The target is a helix-turn-helix transcriptional regulator from Bacteroidota, possibly a single domain of it.

Target sequence: MNDKAYTKWEEMSDKSLLDTIGDFIQSHRLTQNKTQNQVAKDAGISRSTLSLLERGEKVRIDSLIQVLRVLHLLYIMDVFKIQQEISPIEYAKIKKKQRKQASHPKSKNNKKTDVEW

Starting nanobody, numbered sequentially along the chain: QVQLQESGGGLVQPGGSLRLSCAASGSTSSINWIGWYRQPPGKQREWVATINRDGGTKYADSVKGRFAISRDNAKNTVYLQMNDLKPEDTAVYYCNAESDTGESWGQGTQVTVSS

Predicted starting complex, target first:
């Protein structure tokens, strides 16, 4: 059940990985009821470039980014973020601060409002 | 370059079936995929189903399990079998092909699902 995802991807050829990306793009375009002409126009690329992308052929990476933008798929860029390496203690402090921000009531202790440093 | 001709539309009662055909001619060897869109009355055109060169099929959620797309390469024809038809399936159905040289559309065929 829990196959190592990277092991499966590491066994695939570059073409197979490109096919995977192309299929992902095509599927999202189709479910959004968009034609290649519509997406290519909005992305500022040629239709032939989009066709190459969807067939797992070589395209510029900025073309891929523009297509992802038009299809509202830029959320996948989250996997490219470089997270700062932190100690477990610093990580706990960050998570605690995030919980306080999300649920922290506005400081009703307005007795401290004069001190905003 | 690629020409498409739809047929098989008509009037059918709810729960009935129809089979649409899309005959392709011209530069058919350059076709990367063929599919169907539909335009319901007063609505924008929406994707229905696609069959890729390798035979892989994809379907919109609204038709999964009821529609089946298939291909007869000897006749250069793609079929859309539509079962368990519902009034919301009423639309003009368009065949669409995406090839190396461009996009092609058929003229559309009317499907009406009504008592």
């Amino acid at each position: 059940m829990n196959d190592k995802a990277y092991t499966k991807w590491e066994e695939m050829s570059d073409k197979s990985l490109l096919d995977t990306i192309g299929d992902f793009i095509q599927s999202h375009r189709l479910t959004q009821n968009k034609t290649q002409n519509q997406v290519a126009k909005d992305a500022g690329i040629s239709r032939s470039t989009l066709s190459l992308l969807e067939r797992g052929e070589k395209v510029r990476i900025d073309s891929l980014i523009q297509v992802l933008r038009v299809l509202h798929l830029l959320y996948i860029m989250d996997v490219f973020k470089i997270q700062q390496e932190i100690s477990p203690i610093e990580y706990a402090k960050i998570k605690k601060k995030q919980r306080k921000q999300a649920s922290h009531p506005k400081s009703k202790n307005n007795k401290k409002t004069d001190v905003e440093w | 370059q690629v020409q498409l001709q739809e047929s098989g539309g008509g009037l059918v009662q709810p729960g009935g079936s129809l089979r649409l055909s899309c005959a392709a001619s011209g530069s058919t060897s350059s076709i990367n995929w063929i599919g169907w869109y539909r335009q319901p009355p007063g609505k924008q055109r929406e994707w229905v189903a696609t069959i890729n060169r390798d035979g892989g099929t994809k379907y919109a959620d609204s038709v999964k399990g009821r529609f089946a797309i298939s291909r007869d390469n000897a006749k250069n024809t793609v079929y859309l079998q539509m079962n368990d038809l519902k009034p919301e399936d009423t639309a003009v159905y368009y065949c669409n092909a995406e090839s190396d040289t461009g996009e092609s559309w058929g003229q559309g065929t009317q499907v009406t699902v009504s008592s």

All structures and binding outcomes here are computational estimates, and none has been measured.

What happens when the starting nanobody takes threonine 50 to serine and asparagine 52 to histidine in CDR2, plus serine 99 to valine in CDR3?

Prediction: The candidate is predicted to diminish binding sharply. In the starting design, the incumbent for now, Thr50 rests against target Leu30, Asn52 hydrogen-bonds to target Gln26, and the Ser99 backbone bonds to target Arg47. The candidate has no reliable docked structure, and no single replacement can be blamed.

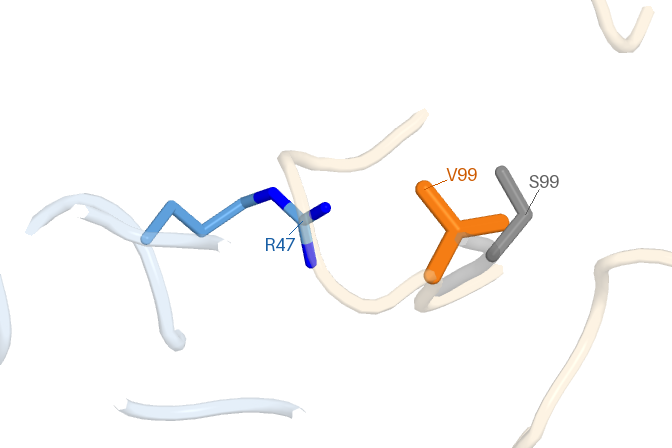
Serine 99 to valine, overlaid on the incumbent's pose near target Arg47, with the old side chain gray, the new one orange and target residues blue. Throughout, dashed lines are the polar contacts of just the one model drawn; only those that persist from model to model count as bonds in the text.

How does the nanobody fare with asparagine 32 to serine in CDR1, glycine 56 to threonine in CDR2, and serine 99 to glycine?

Prediction: These replacements are expected to diminish binding. Asn32 lies against target Arg55, whereas serine only grazes it, and the neighboring binder Trp33 loses that arginine too. Gly99 keeps the backbone bond to target Arg47, and position 56 has no lasting contact either way. Looser packing at Arg55 may contribute.

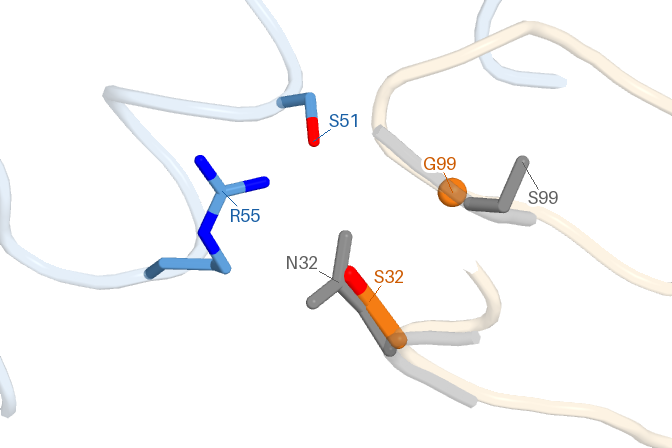
Asparagine 32 to serine and serine 99 to glycine, with target Ser51 and Arg55.

What follows from serine 99 to proline, aspartate 100 to glutamate and glycine 102 to methionine, all in CDR3?

Prediction: Binding is predicted to diminish. Pro99 touches target Arg47 but no longer hydrogen-bonds to it. Glu100 keeps neither aspartate's backbone bond to Arg47 nor its salt bridge to target Arg55. Met102 settles against target Thr35, while binder Glu103 and Trp105 lose their packing there. The new contacts apparently do not repay the losses.

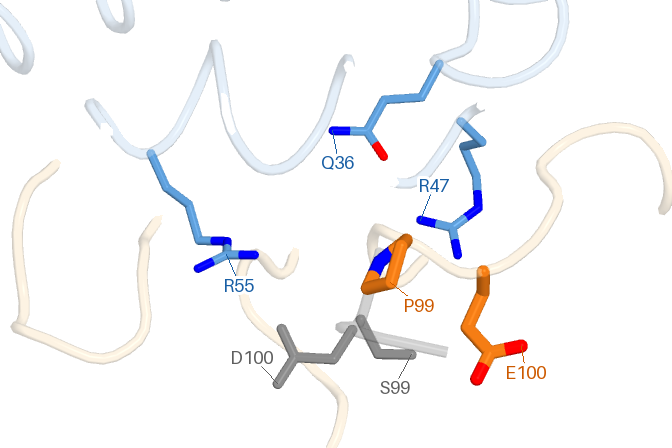
Serine 99 to proline and aspartate 100 to glutamate, with target Gln36, Arg47 and Arg55.

What about tryptophan 33 to glutamate in CDR1, with asparagine 52 to glutamine and serine 99 to tryptophan?

Prediction: A large drop in binding is predicted. The incumbent's Trp33 lies across target Gln26, Gln36, Glu54 and Arg55. Glutamate could be repelled by Glu54, and the larger residues at 52 and 99 could disturb the bonds to Gln26 and Arg47. With no dependable pose, these remain guesses.

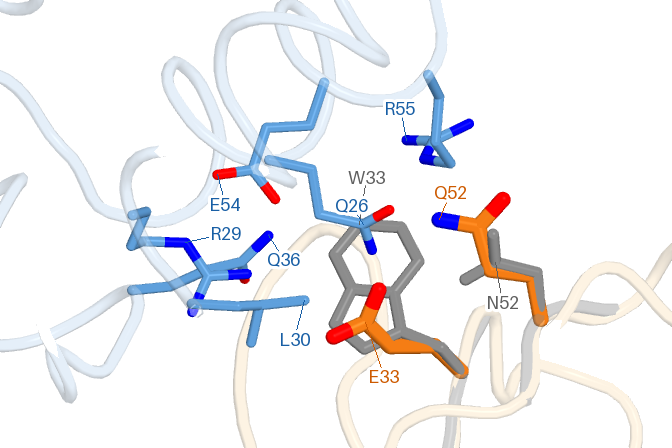
Tryptophan 33 to glutamate and asparagine 52 to glutamine, overlaid on the incumbent's pose near target Gln26, Gln36, Glu54 and Arg55.

What does glycine 102 to alanine do alone?

Prediction: It leaves predicted binding about level, so the incumbent stays. Glycine merely brushes target Arg47, while alanine makes a backbone hydrogen bond to it, and binder Asp100 gains a bond to target Ser51. These gains may be offset by lost packing between binder Trp33 and target Gln36, and between binder Glu103 and target Asn37.

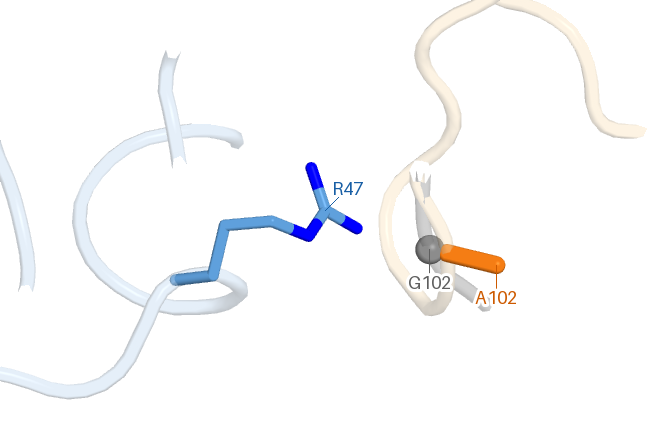
Glycine 102 to alanine, with target Arg47.

How does asparagine 32 to histidine compare?

Prediction: This replacement is predicted to boost binding, and the candidate becomes the incumbent. Like asparagine, histidine sits against target Arg55, and its flat ring may suit arginine's planar tip better. Binder Glu103 gains a hydrogen bond to the backbone of target Gln36. Binder Trp33 withdraws from target Glu54 and Arg55, and the Asp100 salt bridge disappears, so those contacts seem dispensable.

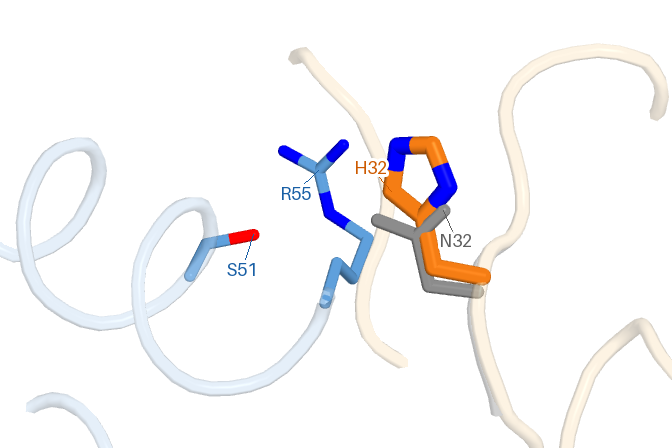
Asparagine 32 to histidine, with target Ser51 and Arg55.

With His32 carried forward, what comes of histidine 32 to alanine, lysine 58 to arginine in CDR2, and aspartate 100 to glutamate?

Prediction: The combination is expected to diminish binding greatly. It removes the ring beside target Arg55 and alters Lys58, which forms a salt bridge with target Asp23 and hydrogen bonds with Gln26 and Ser27. The incumbent's Asp100 only skims target Arg47. The candidate cannot be placed with confidence, and the three effects cannot be separated.

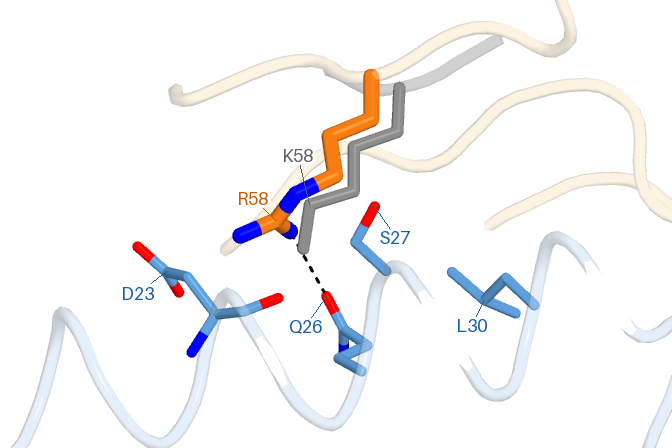
Lysine 58 to arginine, with target Asp23, Gln26, Ser27 and Leu30.

What is the effect of lysine 58 to serine?

Prediction: Modelled binding diminishes steeply. Lysine's long, positively charged side chain links target Asp23, Gln26 and Ser27 along one helix. Serine is short and neutral, and probably cannot replace that network. No trustworthy pose emerges.

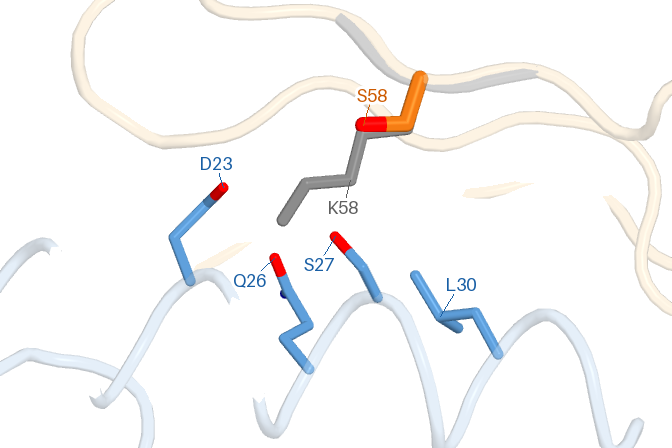
Lysine 58 to serine, overlaid on the incumbent's pose near target Asp23, Gln26 and Ser27.

And asparagine 52 to tyrosine?

Prediction: This candidate is predicted to diminish binding by a wide margin. Asn52 hydrogen-bonds to target Gln26, while the tyrosine version has no settled placement. Histidine and glutamine, tried alongside other replacements, are also larger than asparagine, so space here may be limited.

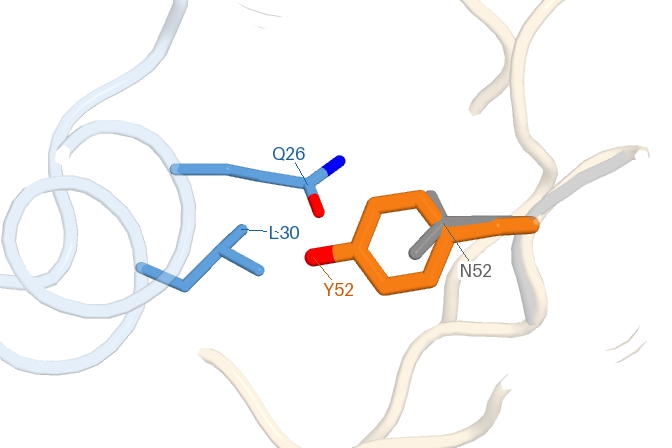
Asparagine 52 to tyrosine, overlaid on the incumbent's pose near target Gln26 and Leu30.

What does lysine 58 to arginine do by itself?

Prediction: It is predicted to diminish binding severely. Arginine keeps the salt bridge to target Asp23 and the bond to Gln26, but gives up lysine's contacts with Ser27. Binder framework residue Tyr37 also loses its bond to the backbone of target Lys34. Charge alone seems insufficient, and lysine's slimmer tip may fit this site better.

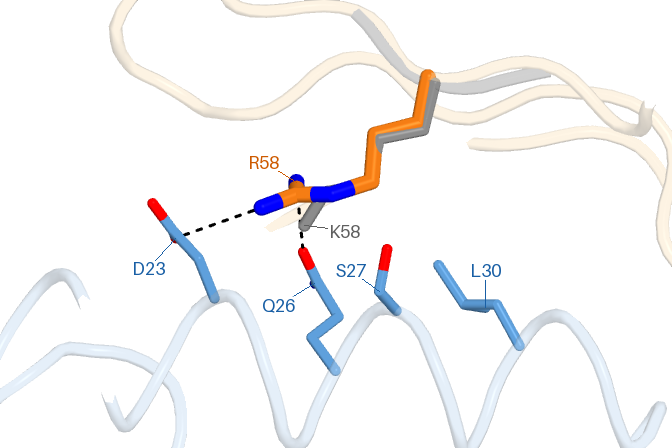
Lysine 58 to arginine, with target Asp23, Gln26, Ser27 and Leu30.

How does CDR3 respond to threonine 101 to aspartate, glycine 102 to serine and glutamate 103 to lysine?

Prediction: Together they are expected to diminish binding drastically. The incumbent's Thr101 and Gly102 hardly reach target Arg47, but Glu103 packs against and hydrogen-bonds to target Gln36 and Asn37. Lysine cannot accept those bonds as glutamate does. That makes it a plausible cause, though it is not isolated and the candidate's pose is uncertain.

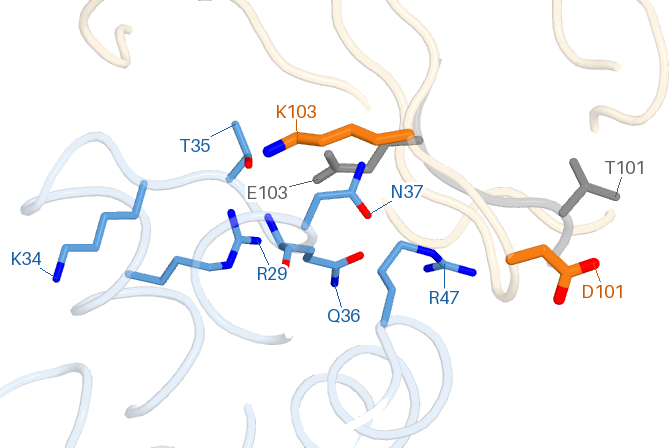
Glutamate 103 to lysine and threonine 101 to aspartate, overlaid on the incumbent's pose near target Gln36, Asn37 and Arg47.

What results from tryptophan 33 to tyrosine, lysine 58 to glutamine and glutamate 103 to histidine?

Prediction: Computed binding diminishes heavily. The replacements touch Trp33's packing against target Gln36, Lys58's network around target Asp23, and Glu103's bonds to target Gln36 and Asn37. No reliable structure shows what survives. Losing lysine could be enough, given its other replacements.

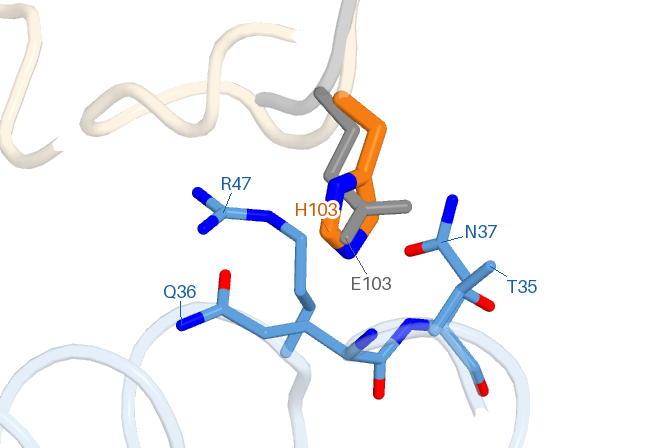
Glutamate 103 to histidine, overlaid on the incumbent's pose near target Thr35, Gln36 and Asn37.

Where does threonine 50 to lysine lead?

Prediction: It is predicted to diminish binding substantially. Threonine's contact with target Leu30 gives way to a salt bridge with target Asp23, and the nanobody shifts. Despite some new packing, framework residues Tyr37 and Trp47 lose their hydrogen bonds to target Lys34 and Asn33, respectively. The added charge pair seems to come at the expense of the overall fit.

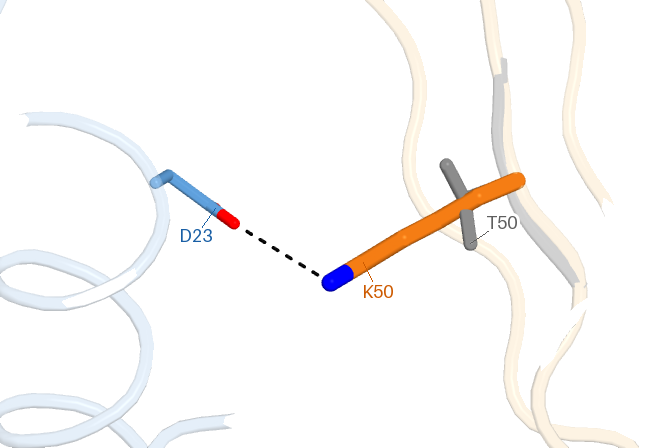
Threonine 50 to lysine near target Asp23, with the incumbent overlaid on the candidate's pose.

What happens with aspartate 100 to glycine?

Prediction: Binding is expected to diminish markedly. Asp100 has only a glancing contact with target Arg47, yet the glycine candidate finds no dependable pose. Direct contacts do not explain this. Aspartate may help shape CDR3, or complement the nearby target arginines from a distance.

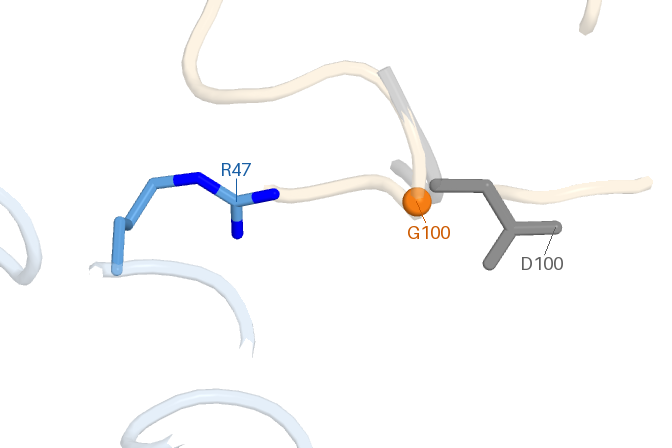
Aspartate 100 to glycine, overlaid on the incumbent's pose near target Arg47.

What about histidine 32 to serine alone?

Prediction: The replacement is predicted to diminish binding considerably. Histidine lies against target Arg55, which serine scarcely reaches, and renewed packing of binder Trp33 on target Glu54 does not compensate. Along with the earlier serine and alanine candidates, this suggests that position 32 needs enough size to meet the arginine.

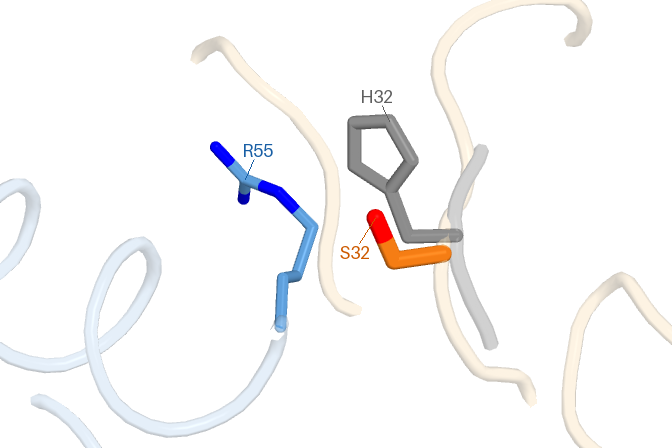
Histidine 32 to serine near target Arg55, with the incumbent overlaid on the candidate's pose.

How does tryptophan 33 to asparagine fare?

Prediction: A boost in binding is predicted, making this the new incumbent. Tryptophan packs against target Gln36, whereas asparagine just brushes target Gln26. Binder Lys58 gains a bond to the backbone of target Asp23, while binder Tyr37 and Glu103 lose bonds to target Lys34 and Asn37, respectively. The contacts do not readily explain the gain, though a smaller, neutral residue may let its neighbors settle better.

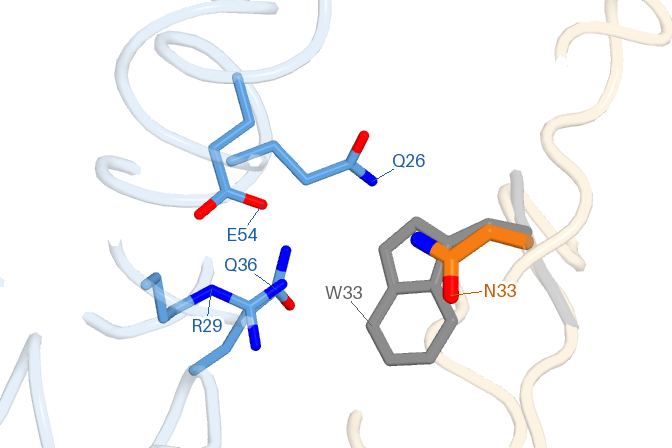
Tryptophan 33 to asparagine, with target Gln26, Arg29, Gln36 and Glu54.

With binder His32 and Asn33 in place, what follows from isoleucine 34 to valine in CDR1, threonine 50 to leucine and glycine 102 to arginine?

Prediction: The set is predicted to boost binding and takes over as incumbent. Leu50 keeps threonine's contact with target Leu30 and offers it a more hydrophobic partner. Position 34 still has no lasting contact, and position 102 still only grazes target Arg47. Binder Tyr37 now packs against target Thr35 and Glu103 regains its bond to target Asn37, while Lys58 loses its bond to the Asp23 backbone. No replacement can be credited individually.

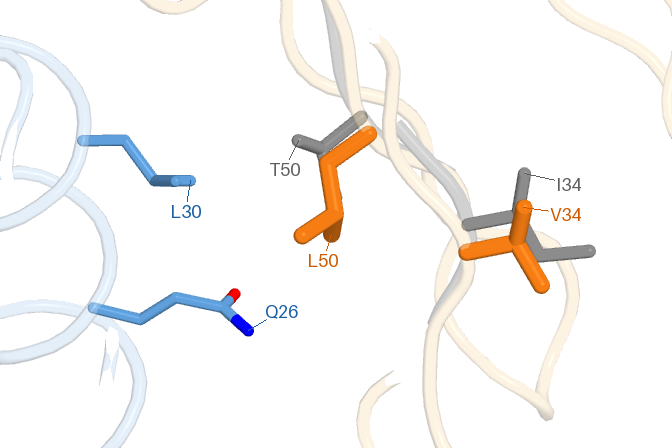
Threonine 50 to leucine and isoleucine 34 to valine, with target Gln26 and Leu30.

What does serine 99 to aspartate do to this incumbent?

Prediction: It is expected to diminish binding, so serine stays. The backbone bond to target Arg47 persists, but aspartate forms no salt bridge with it, and binder Lys58 loses its bond to target Ser27. The added charge appears to gain nothing, and the contacts only partly explain the decline.

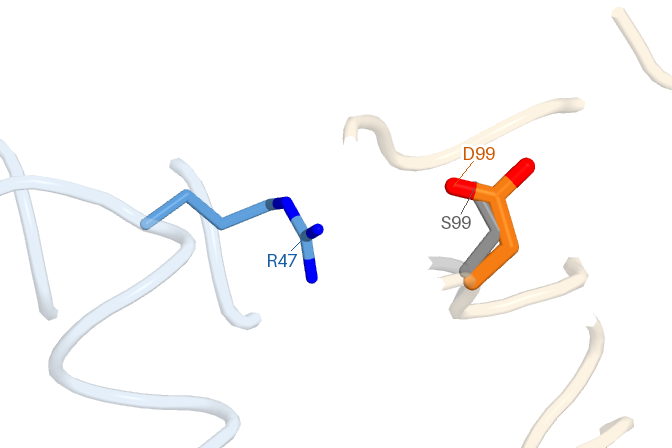
Serine 99 to aspartate, with target Arg47.

The best design carries asparagine 32 to histidine, tryptophan 33 to asparagine, isoleucine 34 to valine, threonine 50 to leucine and glycine 102 to arginine. It is predicted to bind far better than the starting nanobody, with a confidently modelled interface.

Final sequence: QVQLQESGGGLVQPGGSLRLSCAASGSTSSIHNVGWYRQPPGKQREWVALINRDGGTKYADSVKGRFAISRDNAKNTVYLQMNDLKPEDTAVYYCNAESDTRESWGQGTQVTVSS

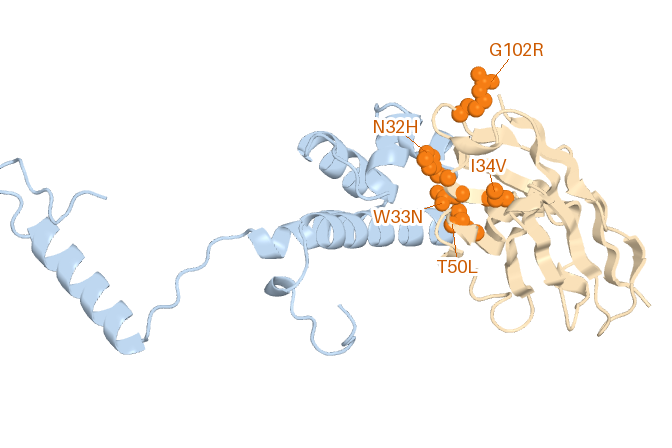
The whole final complex, with the target pale blue, the binder pale orange and side chains that differ from the start as orange spheres.

For this target, the predictions favor lysine at binder position 58, reaching target Asp23, Gln26 and Ser27, and histidine at 32, against target Arg55. They favor asparagine over tryptophan at 33. Target Leu30 is met by binder Trp47 and Leu50, a hydrophobic pairing, although leucine is never tested alone. Binder Trp47 also makes a backbone bond to target Asn33, while binder Tyr37 and Trp105 cover target Thr35.

In CDR3, the favored design keeps Glu98 paired with target Arg29 and bonded to Gln36, despite the like charge of nearby target Glu54. Glu103 bonds to target Gln36 and Asn37, and the backbones of Ser99 and Asp100 engage target Arg47.

The predictions argue against serine at 32, lysine at 50, tyrosine at 52, serine or even arginine at 58, aspartate at 99 and glycine at 100. A new salt bridge or a conserved charge is no assurance of a better fit.